# Mutating a minibinder against phosphopantetheine adenylyltransferase

The target is phosphopantetheine adenylyltransferase.

Target sequence: MTLAVCPGSFDPVTFGHLDVFARAASLFDEVVILVAHNSSKNPLFSPRQRVEFIREEVRHMANVRVEDFGGLLVDFCRDIRADAIVKGLRSAVDLDAEYPMALMNREISGIETVFLVGDPAKGHIASSLVKDVARHKGDVRSFVPARVARALEEEMQ

Starting binder sequence: SEEEEEDLSDFEREARAEHIKVLKALNKRSGEFTNEQILRFLELMMIFPHFYSEDDLKTMERLEKRALQ

Here is the predicted structure of the unmutated complex.
């Protein structure tokens, strides 16, 4: 039985993220989506809010669960005996930023990092850009689930 | 520092956060790492020197000196 961990801030979760979760769920026996605490000094949504946004979208996936964690990623992965860290990849620039961390995680715990290429139609808009669009009163409904879009609108009032 | 954070992509911001968690582990849990591992991790972290505050860089420098003794 293989177990993947999909880590990220997910502040908020986007359709690009959800696409990667679905792809991971098709490749691994179990998937834990891990909402990282303290990814930024100024998160828009609390870890609890971010977990619930994701849970609503993935509840139909029997092999997927959502958790939050504030510590070192590999400590979490070791504690649950995860087989891989899985991340979505949009560009070569994203890979450069992930490469040192993947090497360090392997050295610390032996865990491999697997990169999945998501649907480019869903994955080109980052959470930070979604927040910026919402901040300027733009329509984000094509990028994030409806509950997330409503929460963004409420935060920007 | 806030201006530096706004210039980072989401991937870079998340990577930076994890790099800083590793740095804290090297500092607070140093007995869990060999000197060779500490030096390798510092080298890898410095691929992206703009991730780190001056305090982070001072911590890295101290760890490096200790690992080289």

All structures and binding effects described here are predicted by computation, not measured in the laboratory.

## F48M

The predicted effect of F48M is strongly unfavorable for binding. In the starting design, our first reference, the binder's loop residue F48 rests against target D96, A97 and P100. With methionine there, no reliable bound arrangement emerges. Both side chains are hydrophobic, so this helical patch may need the broad, rigid face of a ring. F48 stays.

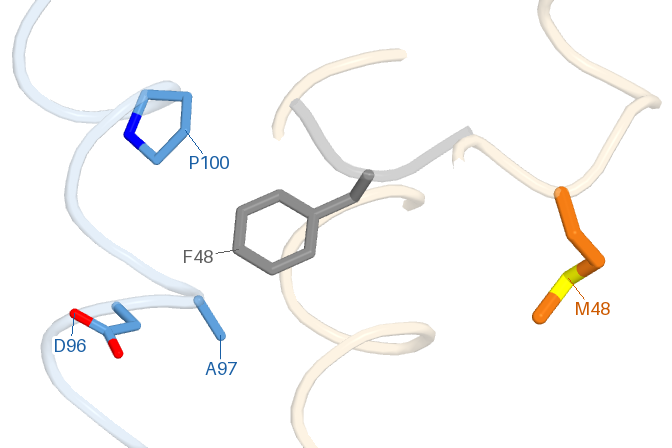
F48M overlaid on the reference pose near target D96, A97 and P100, with the old side chain gray, the new one orange and target residues blue. In every panel, a dashed line is a polar contact in that particular model; the description keeps to bonds found in a majority of the models.

## E12I

Where E12I is made, predicted affinity drops sharply. E12, in the binder's first helix, only grazes target A97, yet the isoleucine candidate cannot be placed confidently on the target. So faint a contact does not explain the loss. The reference is unchanged.

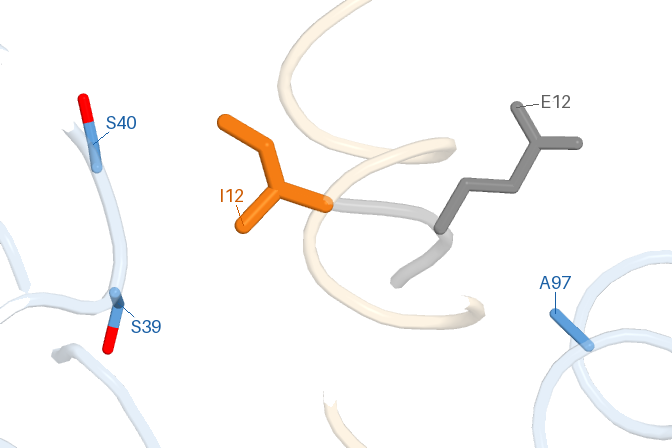
E12I overlaid on the reference pose, with target S39, S40 and A97.

## F11T

Computationally, the binder carrying F11T binds better than the reference. F11, in the first helix, lies against target G88, L89, R90, D94 and E98. Threonine keeps only the acidic partners and hydrogen-bonds to D94, while binder E18 gains a hydrogen bond to the backbone of target L73. A small hydroxyl-bearing residue probably suits these carboxylates better than a hydrophobic ring does. This candidate becomes the reference.

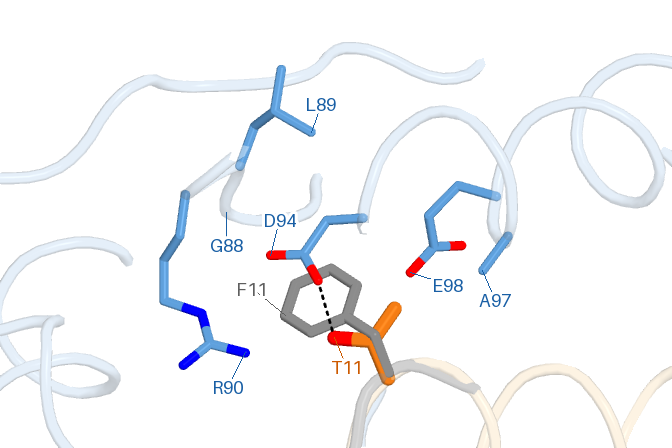
F11T beside target G88, L89, R90, D94, A97 and E98.

## A17I

Our model suggests that A17I severely hinders recognition of the target. A17, in the first helix, sits against the target's loop residue S39, and the isoleucine candidate has no dependable docked structure. A side chain that branches close to the backbone may be too bulky here. A17 is kept.

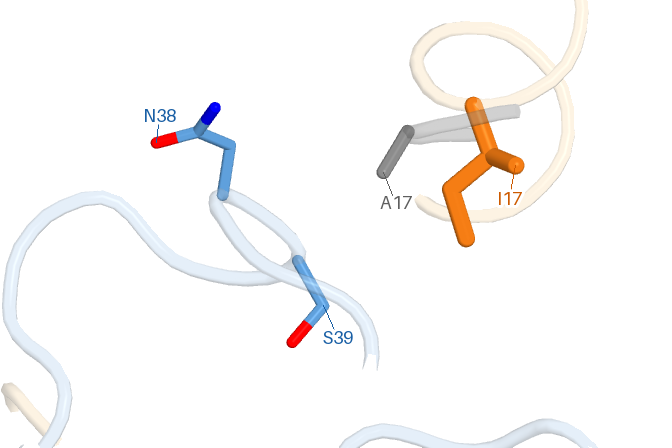
A17I overlaid on the reference pose, with target N38 and S39.

## A17R

For A17R, the computed effect on binding is unfavorable. Arginine retains the contact with target S39, hydrogen-bonds to target S9 and packs against N38, also bonding to its backbone. Binder A15 gains contact with target A97. However, binder E18 loses its bond to target L73, and binder K21 stops packing against target G71. Making room for arginine seems to cost more along the helix than it gains locally, so alanine remains.

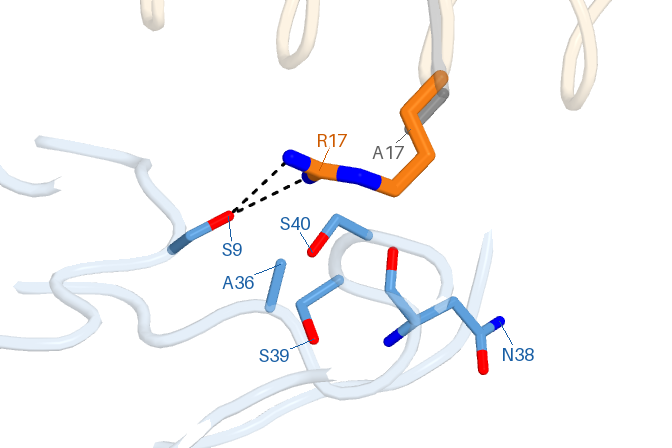
A17R among target S9, A36, N38, S39 and S40.

## D10L

With D10L, the binder's modelled affinity falls steeply. D10, in the first helix, hydrogen-bonds to the backbone of target S127 and S128 and to the S128 side chain. These serines begin a helix, where exposed backbone NH groups typically welcome a carboxylate. Leucine touches target A126 and S127 but cannot make those bonds, which probably explains the loss. Binder E14 also leaves target G8, although binder V22 gains target L72. D10 stays.

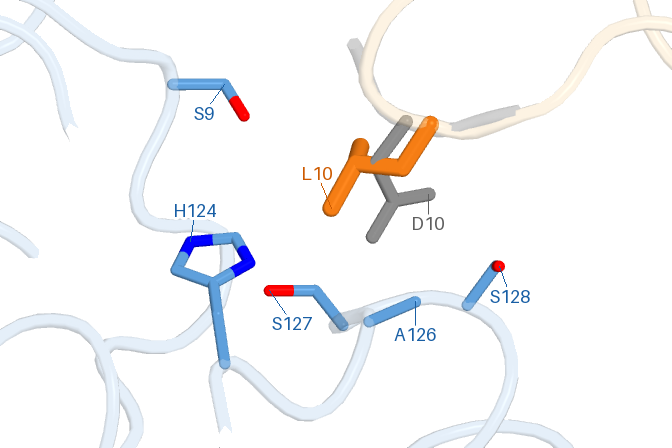
D10L with target S9, H124, A126, S127 and S128.

## R29D

In the computation, the R29D candidate binds less well than the reference. R29, in the binder's first helix, forms a salt bridge with target D75, despite lying near the positive target R78. Aspartate makes no lasting contact. The salt bridge appears to be worth more than relief from that repulsion, and arginine is retained.

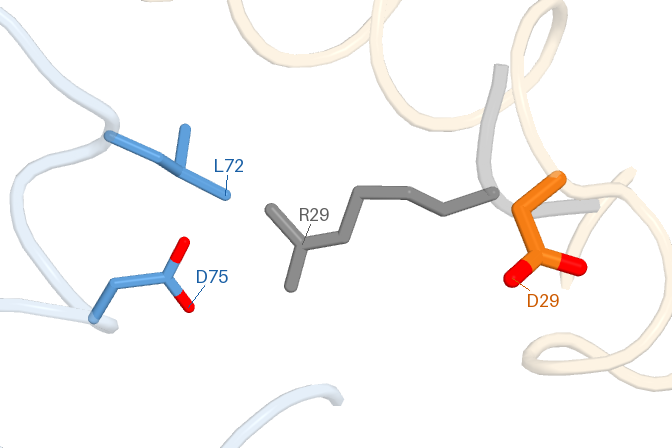
R29D near target L72 and D75.

## T11Y

The model indicates that T11Y greatly impairs recognition. Binder T11 hydrogen-bonds to target D94 and packs against D94 and E98, whereas tyrosine yields no trustworthy complex. A hydroxyl alone is evidently not enough. Phenylalanine did dock from this position, so the ring may already be a tight fit, with no room for an extra oxygen at its tip. T11 is kept.

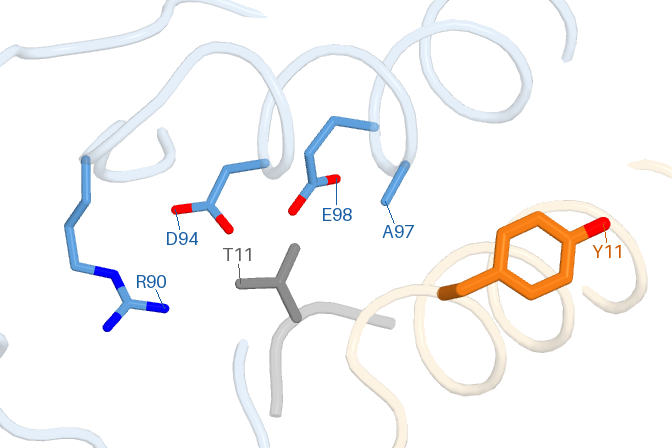
T11Y overlaid on the reference pose, with target R90, D94, A97 and E98.

## F41L

F41L has a favorable predicted effect on binding. In the binder's second helix, leucine covers the same target residues as phenylalanine: M104, E107 and I108. The contacts change elsewhere. Binder E5 gains a hydrogen bond to the backbone of target K41, binder R13 reaches target S40, and binder V22 meets target L72. Binder H19 and V22 leave target M101, and binder Q37 loses a hydrogen bond to target E107.

The smaller hydrophobic side chain may let the helices settle more comfortably on the target. This candidate is the new reference.

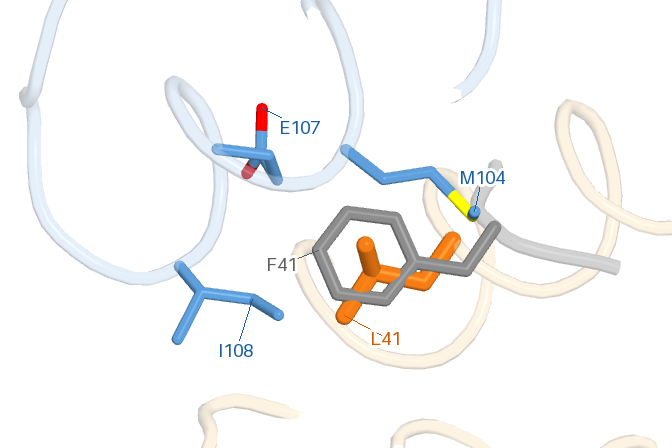
F41L against target M104, E107 and I108.

## R40T

Where R40T is made, predicted affinity is preserved. R40, in the binder's second helix, packs against target E107 and forms a salt bridge with it. Threonine keeps only the packing, and binder R13 loses touch with target S40. This salt bridge seems dispensable, but removing it brings no advantage, so the reference stands.

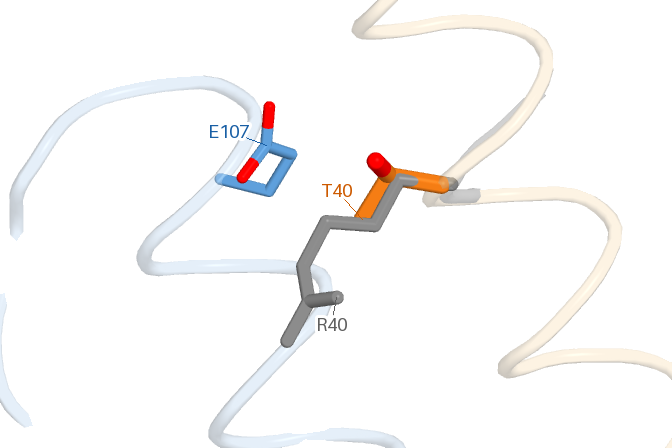
R40T beside target E107.

## E5D

Computationally, the E5D binder performs comparably to the reference. E5, in the binder's opening loop, lies against target S40 and K41 and hydrogen-bonds to the K41 backbone. The shorter aspartate merely brushes both, suggesting that these contacts contribute little. E5D is not carried forward.

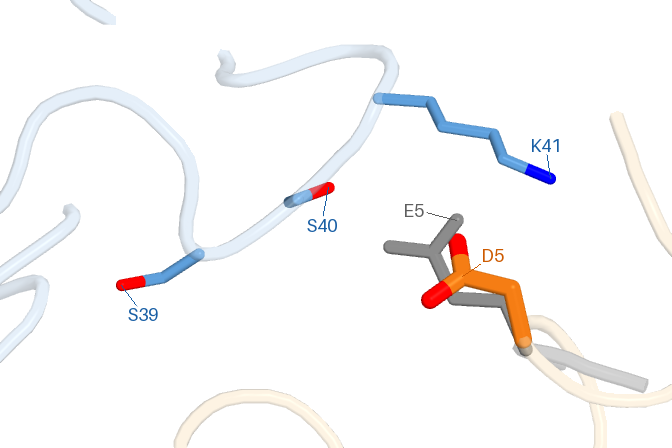
E5D near target S39, S40 and K41.

## R13H/A17Q

Our model suggests that R13H/A17Q leaves recognition about the same. Both positions are in the binder's first helix. H13 gives up arginine's contact with target S40, and Q17 only skims target S39, where alanine packed. Binder E5 also loses its packing on target S40 and its bond to target K41.

In this pairing, position 17 tolerates something larger than alanine, perhaps because glutamine can bend away. The separate effects are unknown, and neither mutation is kept.

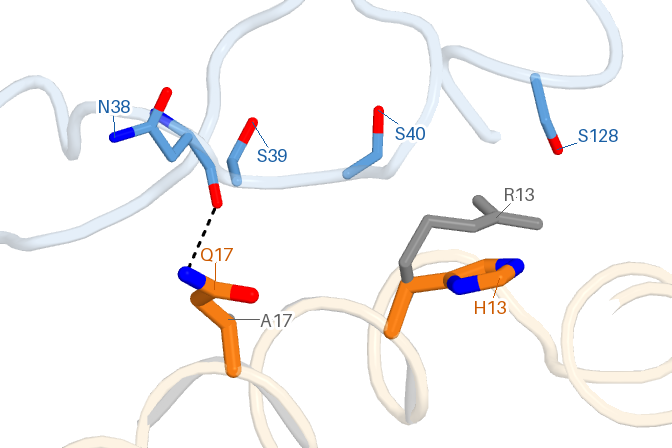
R13H/A17Q with target N38, S39, S40 and S128.

## K21R/R29I

The computed effect of K21R/R29I is unfavorable for binding. K21, in the binder's first helix, packs against the target loop at G71 and L72 and hydrogen-bonds to the G71 backbone. Arginine retains only L72. Farther along, I29 loses the salt bridge to target D75 and finds no stable partner. That loss echoes R29D, but either mutation here could be responsible. The reference is unchanged.

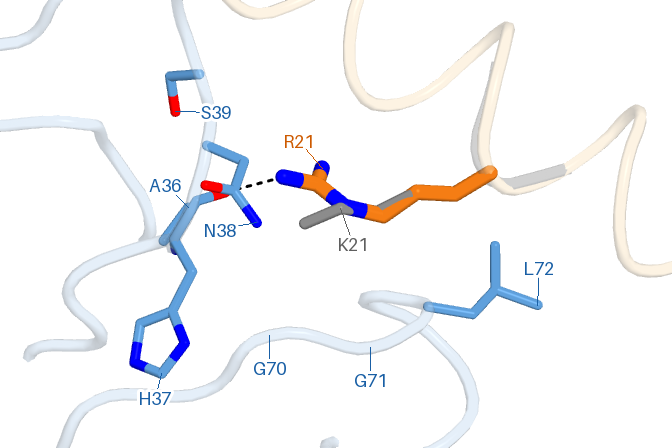
K21R, from the K21R/R29I candidate, with target A36, H37, N38, S39, G70, G71 and L72.

## E5R/E14Y

With E5R/E14Y, modelled affinity holds roughly steady. Binder R5 lets go of target S40 and K41. In the first helix, E14 packs against target G8 and S9 and hydrogen-bonds to the S9 backbone and side chain. Tyrosine trades those bonds for packing against target G8, A36 and M101. Binder A15 gains target M101, while binder R13, E18 and V22 lose their packing on target S40, L73 and L72, respectively.

New nonpolar contact may offset the lost bonds, though the pair hides each mutation's share. Neither is adopted.

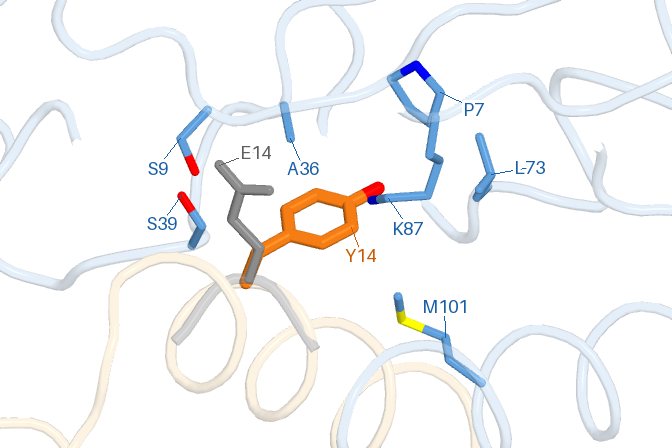
E14Y, from the E5R/E14Y candidate, with target P7, S9, A36, S39, L73, K87 and M101.

## S9T/A15V

In the computation, the binder carrying S9T/A15V binds better than the reference. The binder's loop residue S9 has no persistent contact, and T9 only brushes target V93 and D94. In the first helix, V15 packs against target A97 and M101, which alanine scarcely reached. Meanwhile, binder E5 loses its bond to target K41, and binder R13 and F48 leave target S40 and D96, respectively.

Filling a small hydrophobic gap is a plausible reason for the gain, but neither mutation is tested alone. Both enter the reference.

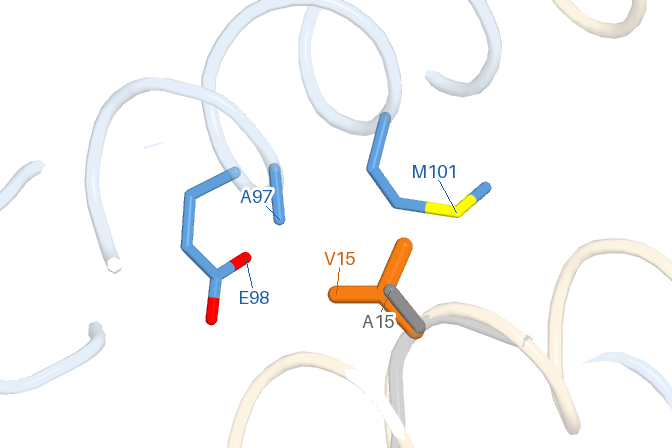
A15V, from the S9T/A15V candidate, against target A97, E98 and M101.

## R40K

R40K is predicted to be neutral for binding. Lysine in the binder's second helix still packs against target E107 but, despite its charge, does not keep arginine's salt bridge. As with R40T, the loss seems to matter little. R40 stays.

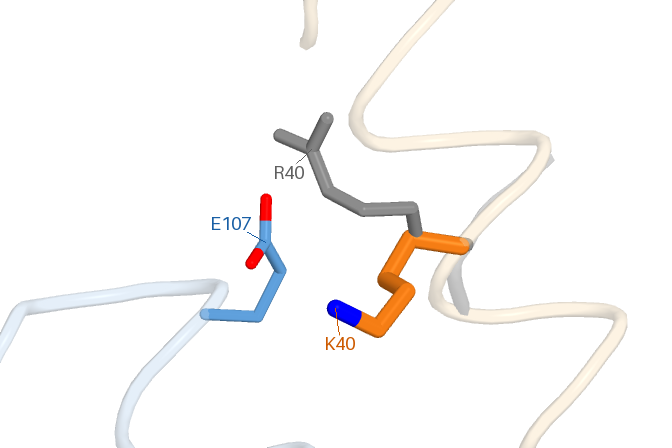
R40K beside target E107.

## The resulting design and what this target wants

The best design carries S9T/F11T/A15V/F41L. Its interface is modelled with confidence, and it is predicted to bind far better than the starting design.

Final binder sequence: SEEEEEDLTDTEREVRAEHIKVLKALNKRSGEFTNEQILRLLELMMIFPHFYSEDDLKTMERLEKRALQ

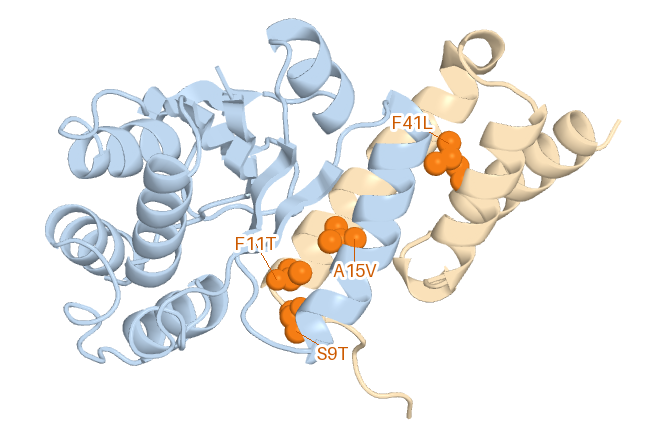
The whole final complex, with the target pale blue, the binder pale orange and the side chains that differ from the start as orange spheres.

The predictions favor hydrophobic coverage of the target's helical surface from A97 to I108. Binder F48 supplies a ring against A97 and P100, and leucine does better than phenylalanine at binder position 41, against M104, E107 and I108. Binder V15, gained together with T9, packs against target A97 and M101. Binder V22, F33, L44, M45 and I47 extend this coverage, although their own positions are untested.

Around that surface, the predictions favor well-placed polar groups on the binder's first helix: aspartate at 10 for target S127 and S128, a small threonine at 11 for target D94, and arginine at 29 for target D75. Binder E18 and K21 hydrogen-bond to the target backbone at L73 and G71, respectively, though their individual worth is unresolved. Binder positions 5 and 40 look permissive, and changes at 13 and 14 are tolerated in the pairs tried.

The computed results argue against methionine at binder position 48, leucine at 10, aromatic rings at 11 and giving up the salt bridge at 29. They also disfavor isoleucine or arginine at 17, where alanine suffices, and isoleucine at 12, for reasons the contacts do not reveal.